# A minibinder against an Actinomycetes glyoxalase-like protein

## The starting design and how it sits

We begin with a minibinder of 71 residues that lays two helices, and the loop between them, against strands and loops of its target, a glyoxalase-like domain-containing protein from Actinomycetes.

Here is the starting design: SKEEARRSLQDMVEGFARKLFQYPKISVDGAEKNFVSIMAATGDPELLAEAKREAAELKKLQARLLREAAQ

And here is the target, possibly one domain of the full protein: MPLSIAQIVIDCADAQKLAAFWAEALDRPVDPGAGPEFATIGHGAASTGNAPALMFIAVPEPKRGKNRLHFDLAARQVPDWRSEVDRLLTLGATRVDEHQAFGWHWITMRDPEGNEFDLGAGAATS

Structure prediction before any mutation:
């Protein structure tokens, strides 16, 4: 049988708060029983489709350096991409940098624990 | 399905166990609350009992790892 991604594991300081951010960002509910030490999204009966489960585990080691893996969030066909950026900021994300070149436009952000991710406006339409 | 729910439990338990080897002091109680709550939500008493058994095994693993780390 082929290998599969069983879940994406995210080391963190506060699993409940970080899961709540990603749940709201992705419109995927936090699974029952979440707490500061451990939380999941997409396990149990909610484990359908192609989206992998997320598992947040509180660990004592703080984040060091930038992430070598990150999420790319697609704002496909969203004419109000800026309102998605604003929504993520309200949820507790922060801006890192904004990029606009050769008709492409995206923003790099951090989640509340400093994990980098990208939110793309897609290819520019003049 | 019951098969998908059991797979979810196995994945969570195995992922947490691997983290225990790296950080033996992380909270098994926090993980137990999650496993039990997710399996209870299925309404299946066998899955709930499995979640409780797996949590008990993780507590035993943690105790062993903490003893070895103290030497």
């Amino acid at each position: 049988m082929p290998l599969s991604i069983a879940q994406i594991v995210i080391d963190c300081a506060d699993a409940q708060k970080l899961a709540a951010f990603w749940a709201e960002a992705l419109d995927r509910p936090v699974d029952p029983g979440a707490g500061p030490e451990f939380a999941t999204i997409g396990h149990g009966a909610a484990s359908t489709g192609n989206a992998p489960a997320l598992m947040f585990i509180a660990v004592p080691e703080p984040k060091r350096g930038k992430n070598r893996l990150h999420f790319d969030l697609a704002a496909r066909q969203v004419p109000d991409w800026r309102s998605e950026v604003d929504r993520l900021l309200t949820l507790g994300a922060t801006r890192v940098d904004e990029h606009q070149a050769f008709g492409w436009h995206w923003i790099t952000m951090r989640d509340p624990e400093g994990n980098e991710f990208d939110l793309g406006a897609g290819a520019a339409t003049s | 399905s019951k098969e998908e729910a059991r797979r979810s439990l196995q994945d969570m338990v195995e992922g947490f166990a691997r983290k225990l080897f790296q950080y033996p002091k992380i909270s098994v109680d926090g993980a137990e609350k999650n496993f039990v709550s997710i399996m209870a939500a299925t309404g299946d008493p066998e899955l709930l009992a499995e979640a409780k058994r797996e949590a008990a095994e993780l507590k035993k693993l943690q105790a062993r790892l903490l003893r070895e780390a103290a030497q």

All the structures and binding effects are predictions, and they may be mistaken.

From helix 1 of the binder, S8 and M12 meet target H43, F16 rests on target F38 and I57, and K19 forms a salt bridge with target D11. In the binder's loop, Y23 and I26 lie against target V59. Helix 2 brings A31, N34 and F35 around target F38 and runs beside the target loop from D31 to G33.

Each step makes a swap in the binder and compares the result with the parent, the best design so far.

## Helix 1 and the connecting loop

Our first swap is E4->D, and it is expected to leave binding about as strong as before. Binder E4 only grazes target S47 and T48, and the shorter aspartate makes no lasting contact. The charge is preserved and there seems little else to lose, so the parent stays.

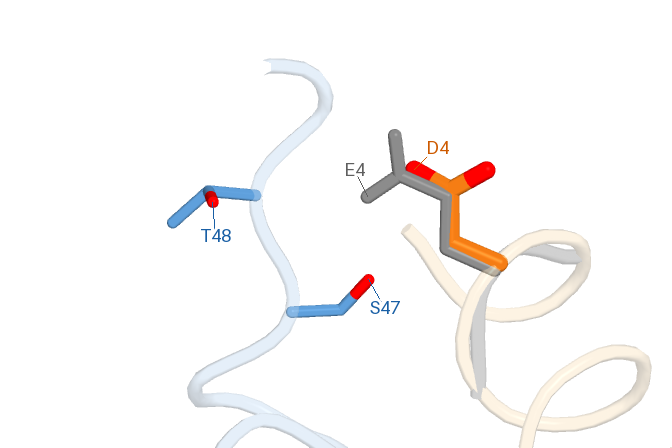
The E4->D swap near target S47 and T48, with the old side chain in gray, the new one in orange and target residues in blue. In every panel, a dashed line is a polar contact in that particular model; only those that persist from model to model count as bonds in the text.

With K19->L, the design is expected to be a much weaker binder. The lysine lays its hydrocarbon stem on target I57 and V59 and pairs its charged tip with target D11. Leucine offers no such charge, which may be the trouble, but this variant cannot be placed reliably on the target, so we cannot inspect its contacts. We keep K19.

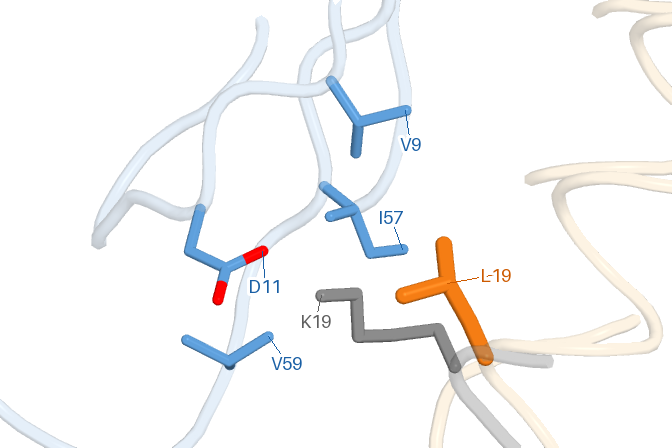
Binder position 19 in the K19->L swap, with target V9, D11, I57 and V59.

Next comes S8->T, expected to be neither a stronger nor a weaker binder. Serine hydrogen-bonds to target H43 and to the backbone of target G44, while threonine simply leans on H43. Those bonds apparently add little, perhaps because water can satisfy the same groups. The parent is unchanged.

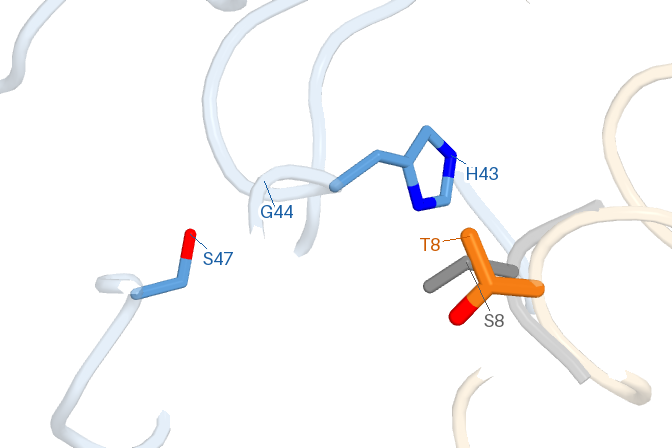
The S8->T swap beside target H43, G44 and S47.

In the loop, Y23->Q gives what is expected to be a comparable binder. Tyrosine spans target V59, P60 and E61, and glutamine retains the P60 contact and the hydrogen bond to E61. Nearby, binder K19 leaves target V59 and binder I26 picks up target I57. The ring looks dispensable, but with no gain the swap is left behind.

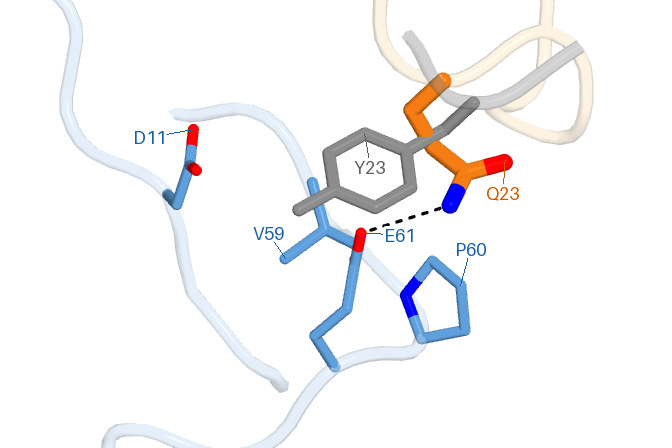
The Y23->Q swap, shown with target D11, V59, P60 and E61.

A little further along, S27->Y is expected to make a weaker binder. Both side chains rest against target E37, so the large ring finds no new partner, and binder N34 loses its hydrogen bond to target T40. The bulk may disturb how the loop leads into helix 2. We stay with serine.

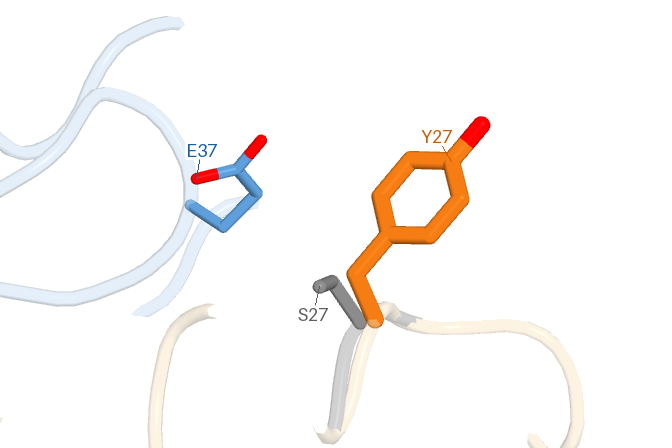
The S27->Y swap next to target E37.

## Helix 2 along the target's D31 to G33 loop

The I38->K variant is expected to be a weaker binder than the parent. Lysine keeps the isoleucine's contacts with target D31 and H43 and adds a hydrogen bond to target T40. Other contacts form too, but binder N34 loses its own bond to T40, binder S8 stops leaning on H43, and binder K33 leaves target G33. Plausibly a long, charged chain fits here less well than a compact, nonpolar one. I38 remains.

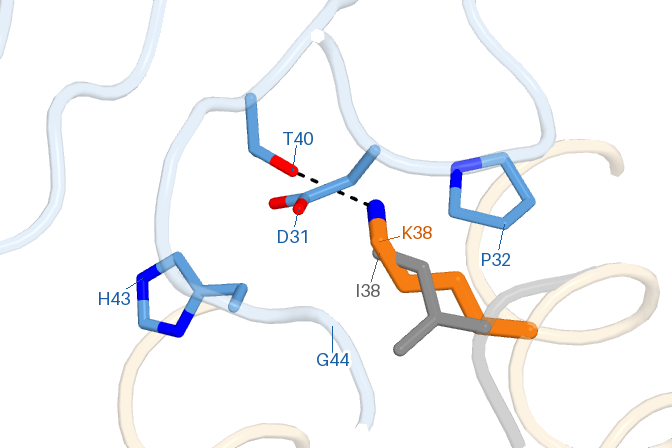
The I38->K swap among target D31, P32, T40, H43 and G44.

One turn on, A41->L is expected to yield a binder of similar strength. Alanine hardly reaches target P32, whereas leucine settles against it, and binder I38 now does too. Added contact at this edge brings no evident benefit, and the parent stands.

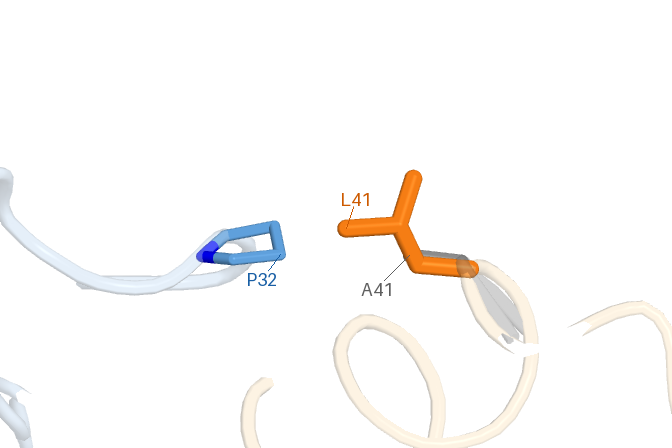
The A41->L swap beside target P32.

Now take N34->T, which is expected to be a much stronger binder. Asparagine touches target G33 and F38 and hydrogen-bonds to target T40. Threonine stays on F38 and bonds instead to the backbone of G33, while binder S8 gives up its bond to target G44. The gain could come from the new bond or from a shorter side chain letting the helix sit more comfortably; this step alone cannot tell us which. The T34 design becomes the parent.

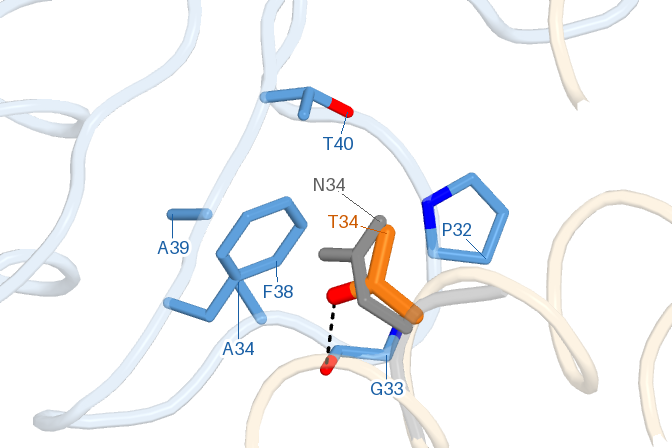
The N34->T swap with target P32, G33, A34, F38, A39 and T40.

## The target's strands, around D11 and F38

Back on helix 1, K19->M is expected to produce a far weaker binder. Methionine is long and unbranched like lysine and still touches target I57, but it loses target V59 and the salt bridge to target D11. Since leucine fares as badly, the likely lesson is that a greasy chain cannot stand in for the positive charge. Lysine stays.

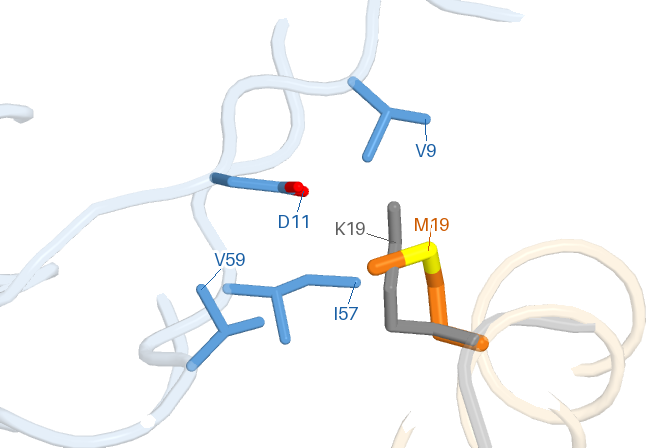
The K19->M swap facing target V9, D11, I57 and V59.

After A31->L on helix 2, we expect a much weaker binder. Leucine sits on target F38 just as alanine does, and there are small shifts elsewhere, including binder M12 losing touch with target T40. The contacts alone hardly explain so large a drop. One reading is that alanine allows a close approach that leucine obstructs, and the swap is dropped.

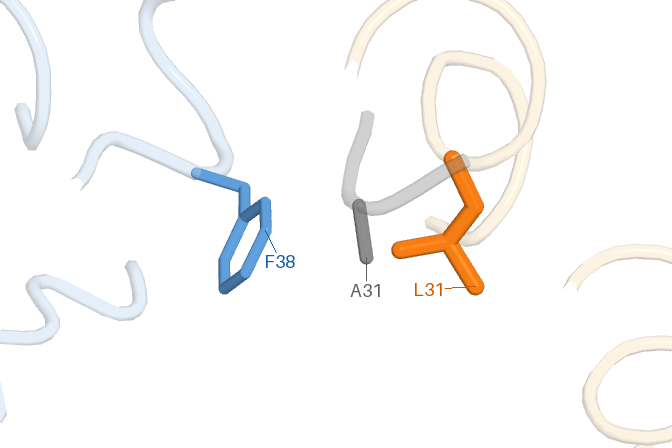
The A31->L swap against target F38.

The T34->A design is expected to be about as strong a binder as its parent. Alanine keeps the contact with target F38 but has no hydroxyl to bond with the backbone of target G33. That suggests the earlier gain over asparagine owes more to small size than to the hydrogen bond. We carry on with threonine.

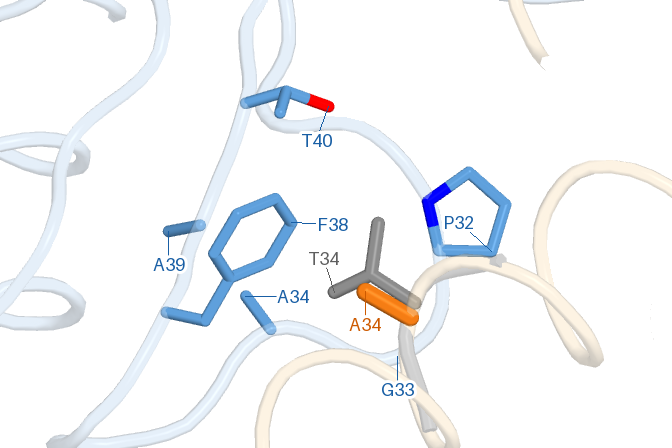
The T34->A swap amid target P32, G33, A34, F38, A39 and T40.

What about A31->Y? It is expected to be a far weaker binder. Where alanine meets only target F38, tyrosine also reaches target E37 and I57 and hydrogen-bonds to the backbones of target E37 and A58. But binder F16, I26 and K33 lose their respective contacts with target I57, V59 and G33. As with leucine, bulk here seems to unseat the surrounding interface, so A31 stays.

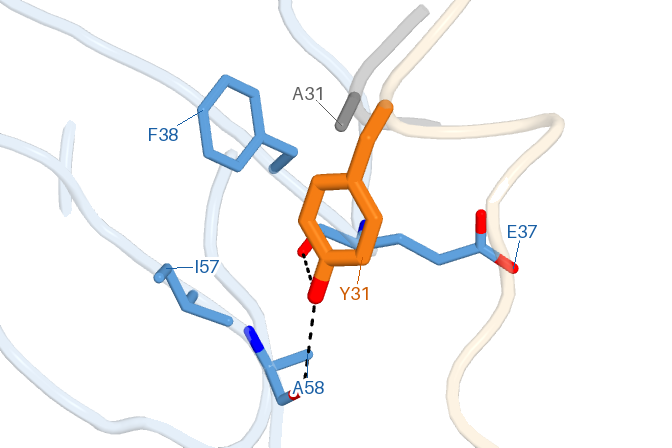
The A31->Y swap with target E37, F38, I57 and A58.

For F35->V, the expectation is a much weaker binder. The binder's phenylalanine rests on the ring of target F38, which the short valine scarcely reaches. Losing that aromatic contact probably leaves a gap, and valine is also less suited to a helix. We retain F35.

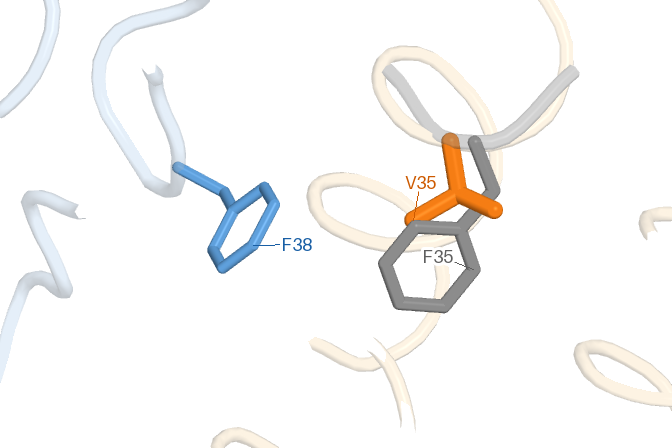
The F35->V swap alongside target F38.

The next step, T34->W, is expected to give a far weaker binder. Threonine fits between target G33 and F38, but with tryptophan no dependable bound arrangement emerges. We can only infer that the double ring is too big for a spot where threonine and alanine fit. The parent is kept.

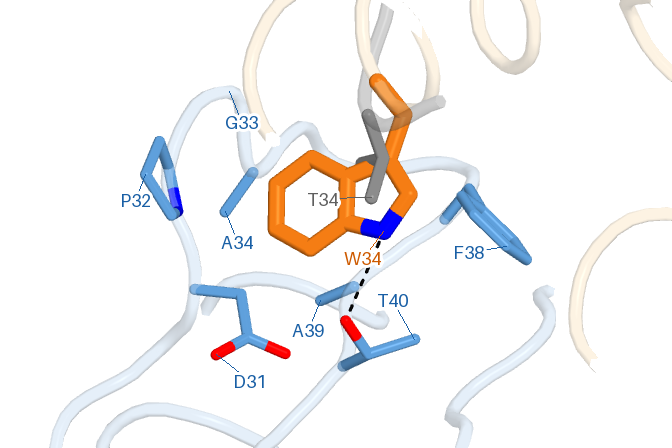
The T34->W swap, drawn with target D31, P32, G33, A34, F38, A39 and T40.

In the middle of helix 1, G15->F is expected to make the design a much weaker binder. Glycine only brushes target Q7 and M55. Phenylalanine presses on target V9 and M55, while binder M12 loses target T40 and binder K19 loses target V59. The ring may act as a wedge between the helix and the target's strands, and we leave the glycine in place.

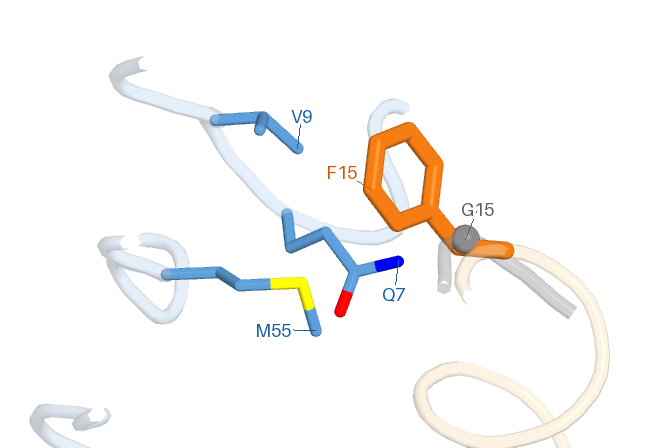
The G15->F swap near target Q7, V9 and M55.

## The flanking target loops and the binder's surface

With Y23->I, we expect a binder of much the same strength. Isoleucine covers target V59 and P60 but gives up the contact and hydrogen bond with target E61. Taken with the glutamine result, this suggests that neither the ring nor that bond is essential. Tyrosine remains in the parent.

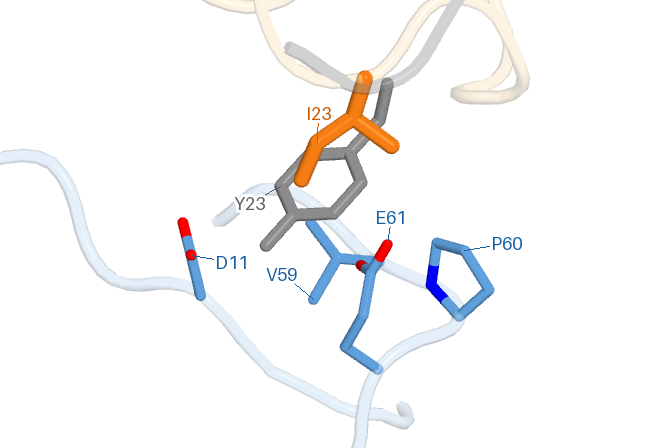
The Y23->I swap beside target D11, V59, P60 and E61.

On helix 2, the T34->M variant is expected to be a much weaker binder. Methionine loses the hydrogen bond to target G33 and spreads across target D31 to A34 and F38 to T40, while binder I26 comes off target V59. Touching so many neighbors probably signals crowding, in line with asparagine and tryptophan also trailing the small residues here. We keep T34.

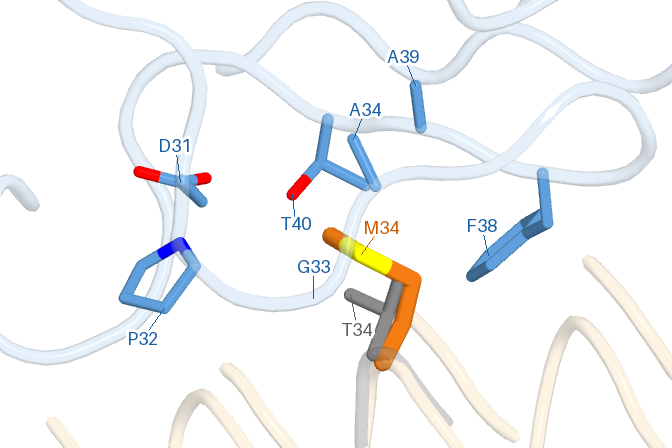
The T34->M swap among target D31, P32, G33, A34, F38, A39 and T40.

Near the end of helix 1, F21->Q is expected to make a stronger binder. Neither residue holds a stable contact with the target, so the interface does not explain the gain. A polar, helix-friendly glutamine may suit this part of the binder better than a greasy ring, though that is conjecture. Q21 joins T34 in the new parent.

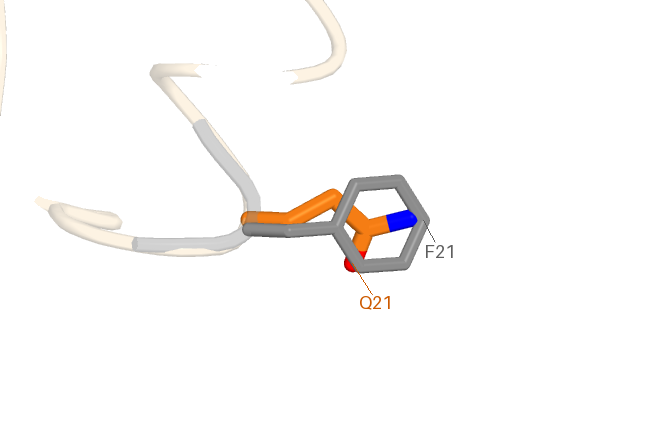
The F21->Q swap, with no target residue near enough to be drawn.

Then A41->E gives a design expected to be an equally good binder, more or less. In this parent the alanine has no regular partner on the target. Glutamate reaches target P32 and A45 and hydrogen-bonds to the A45 backbone. As with leucine, the extra contacts appear to count for little, and the swap is not carried forward.

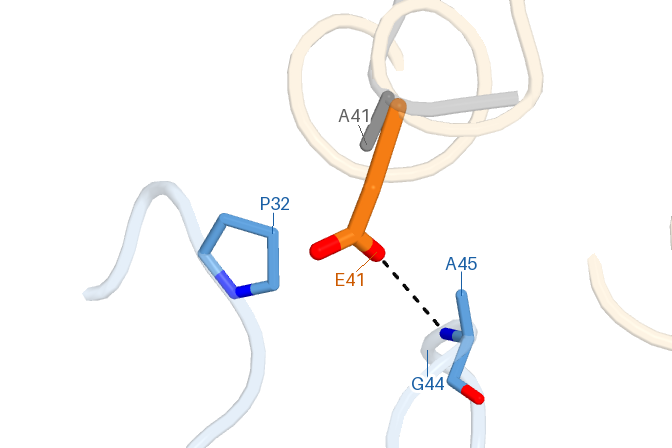
The A41->E swap with target P32, G44 and A45.

## The interface as a whole

The best design overall carries N34->T/F21->Q and is expected to be a much stronger binder than the starting design.

Its sequence is: SKEEARRSLQDMVEGFARKLQQYPKISVDGAEKTFVSIMAATGDPELLAEAKREAAELKKLQARLLREAAQ

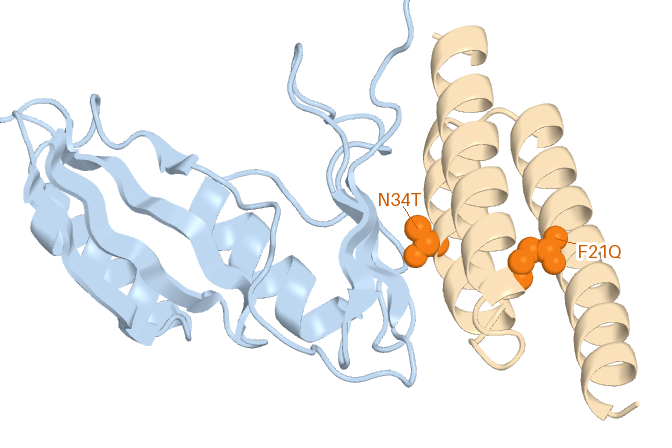
The final complex, with the target in pale blue, the binder in pale orange and the side chains changed by N34->T/F21->Q as orange spheres.

So what does this target want? The predictions favor a close fit around target F38, with a large aromatic side chain at binder position 35, alanine at 31, and a small residue such as threonine or alanine at 34. On helix 1 they favor glycine over a bulky ring at 15, and a lysine at 19 that can cross target I57 and V59 to pair with target D11. Binder M12 and F16 supply nonpolar contacts as well, although no swap tests them.

Elsewhere on the binder, the predictions prefer isoleucine to lysine at 38, serine to tyrosine at 27, and glutamine to phenylalanine at 21, away from the target. Positions 4, 8, 23 and 41 tolerate the alternatives tried. For predicted binding, the things to avoid are removing the charge at 19, shrinking the ring at 35, and adding bulk at 15, 31 or 34, even when the larger side chain touches more of the target.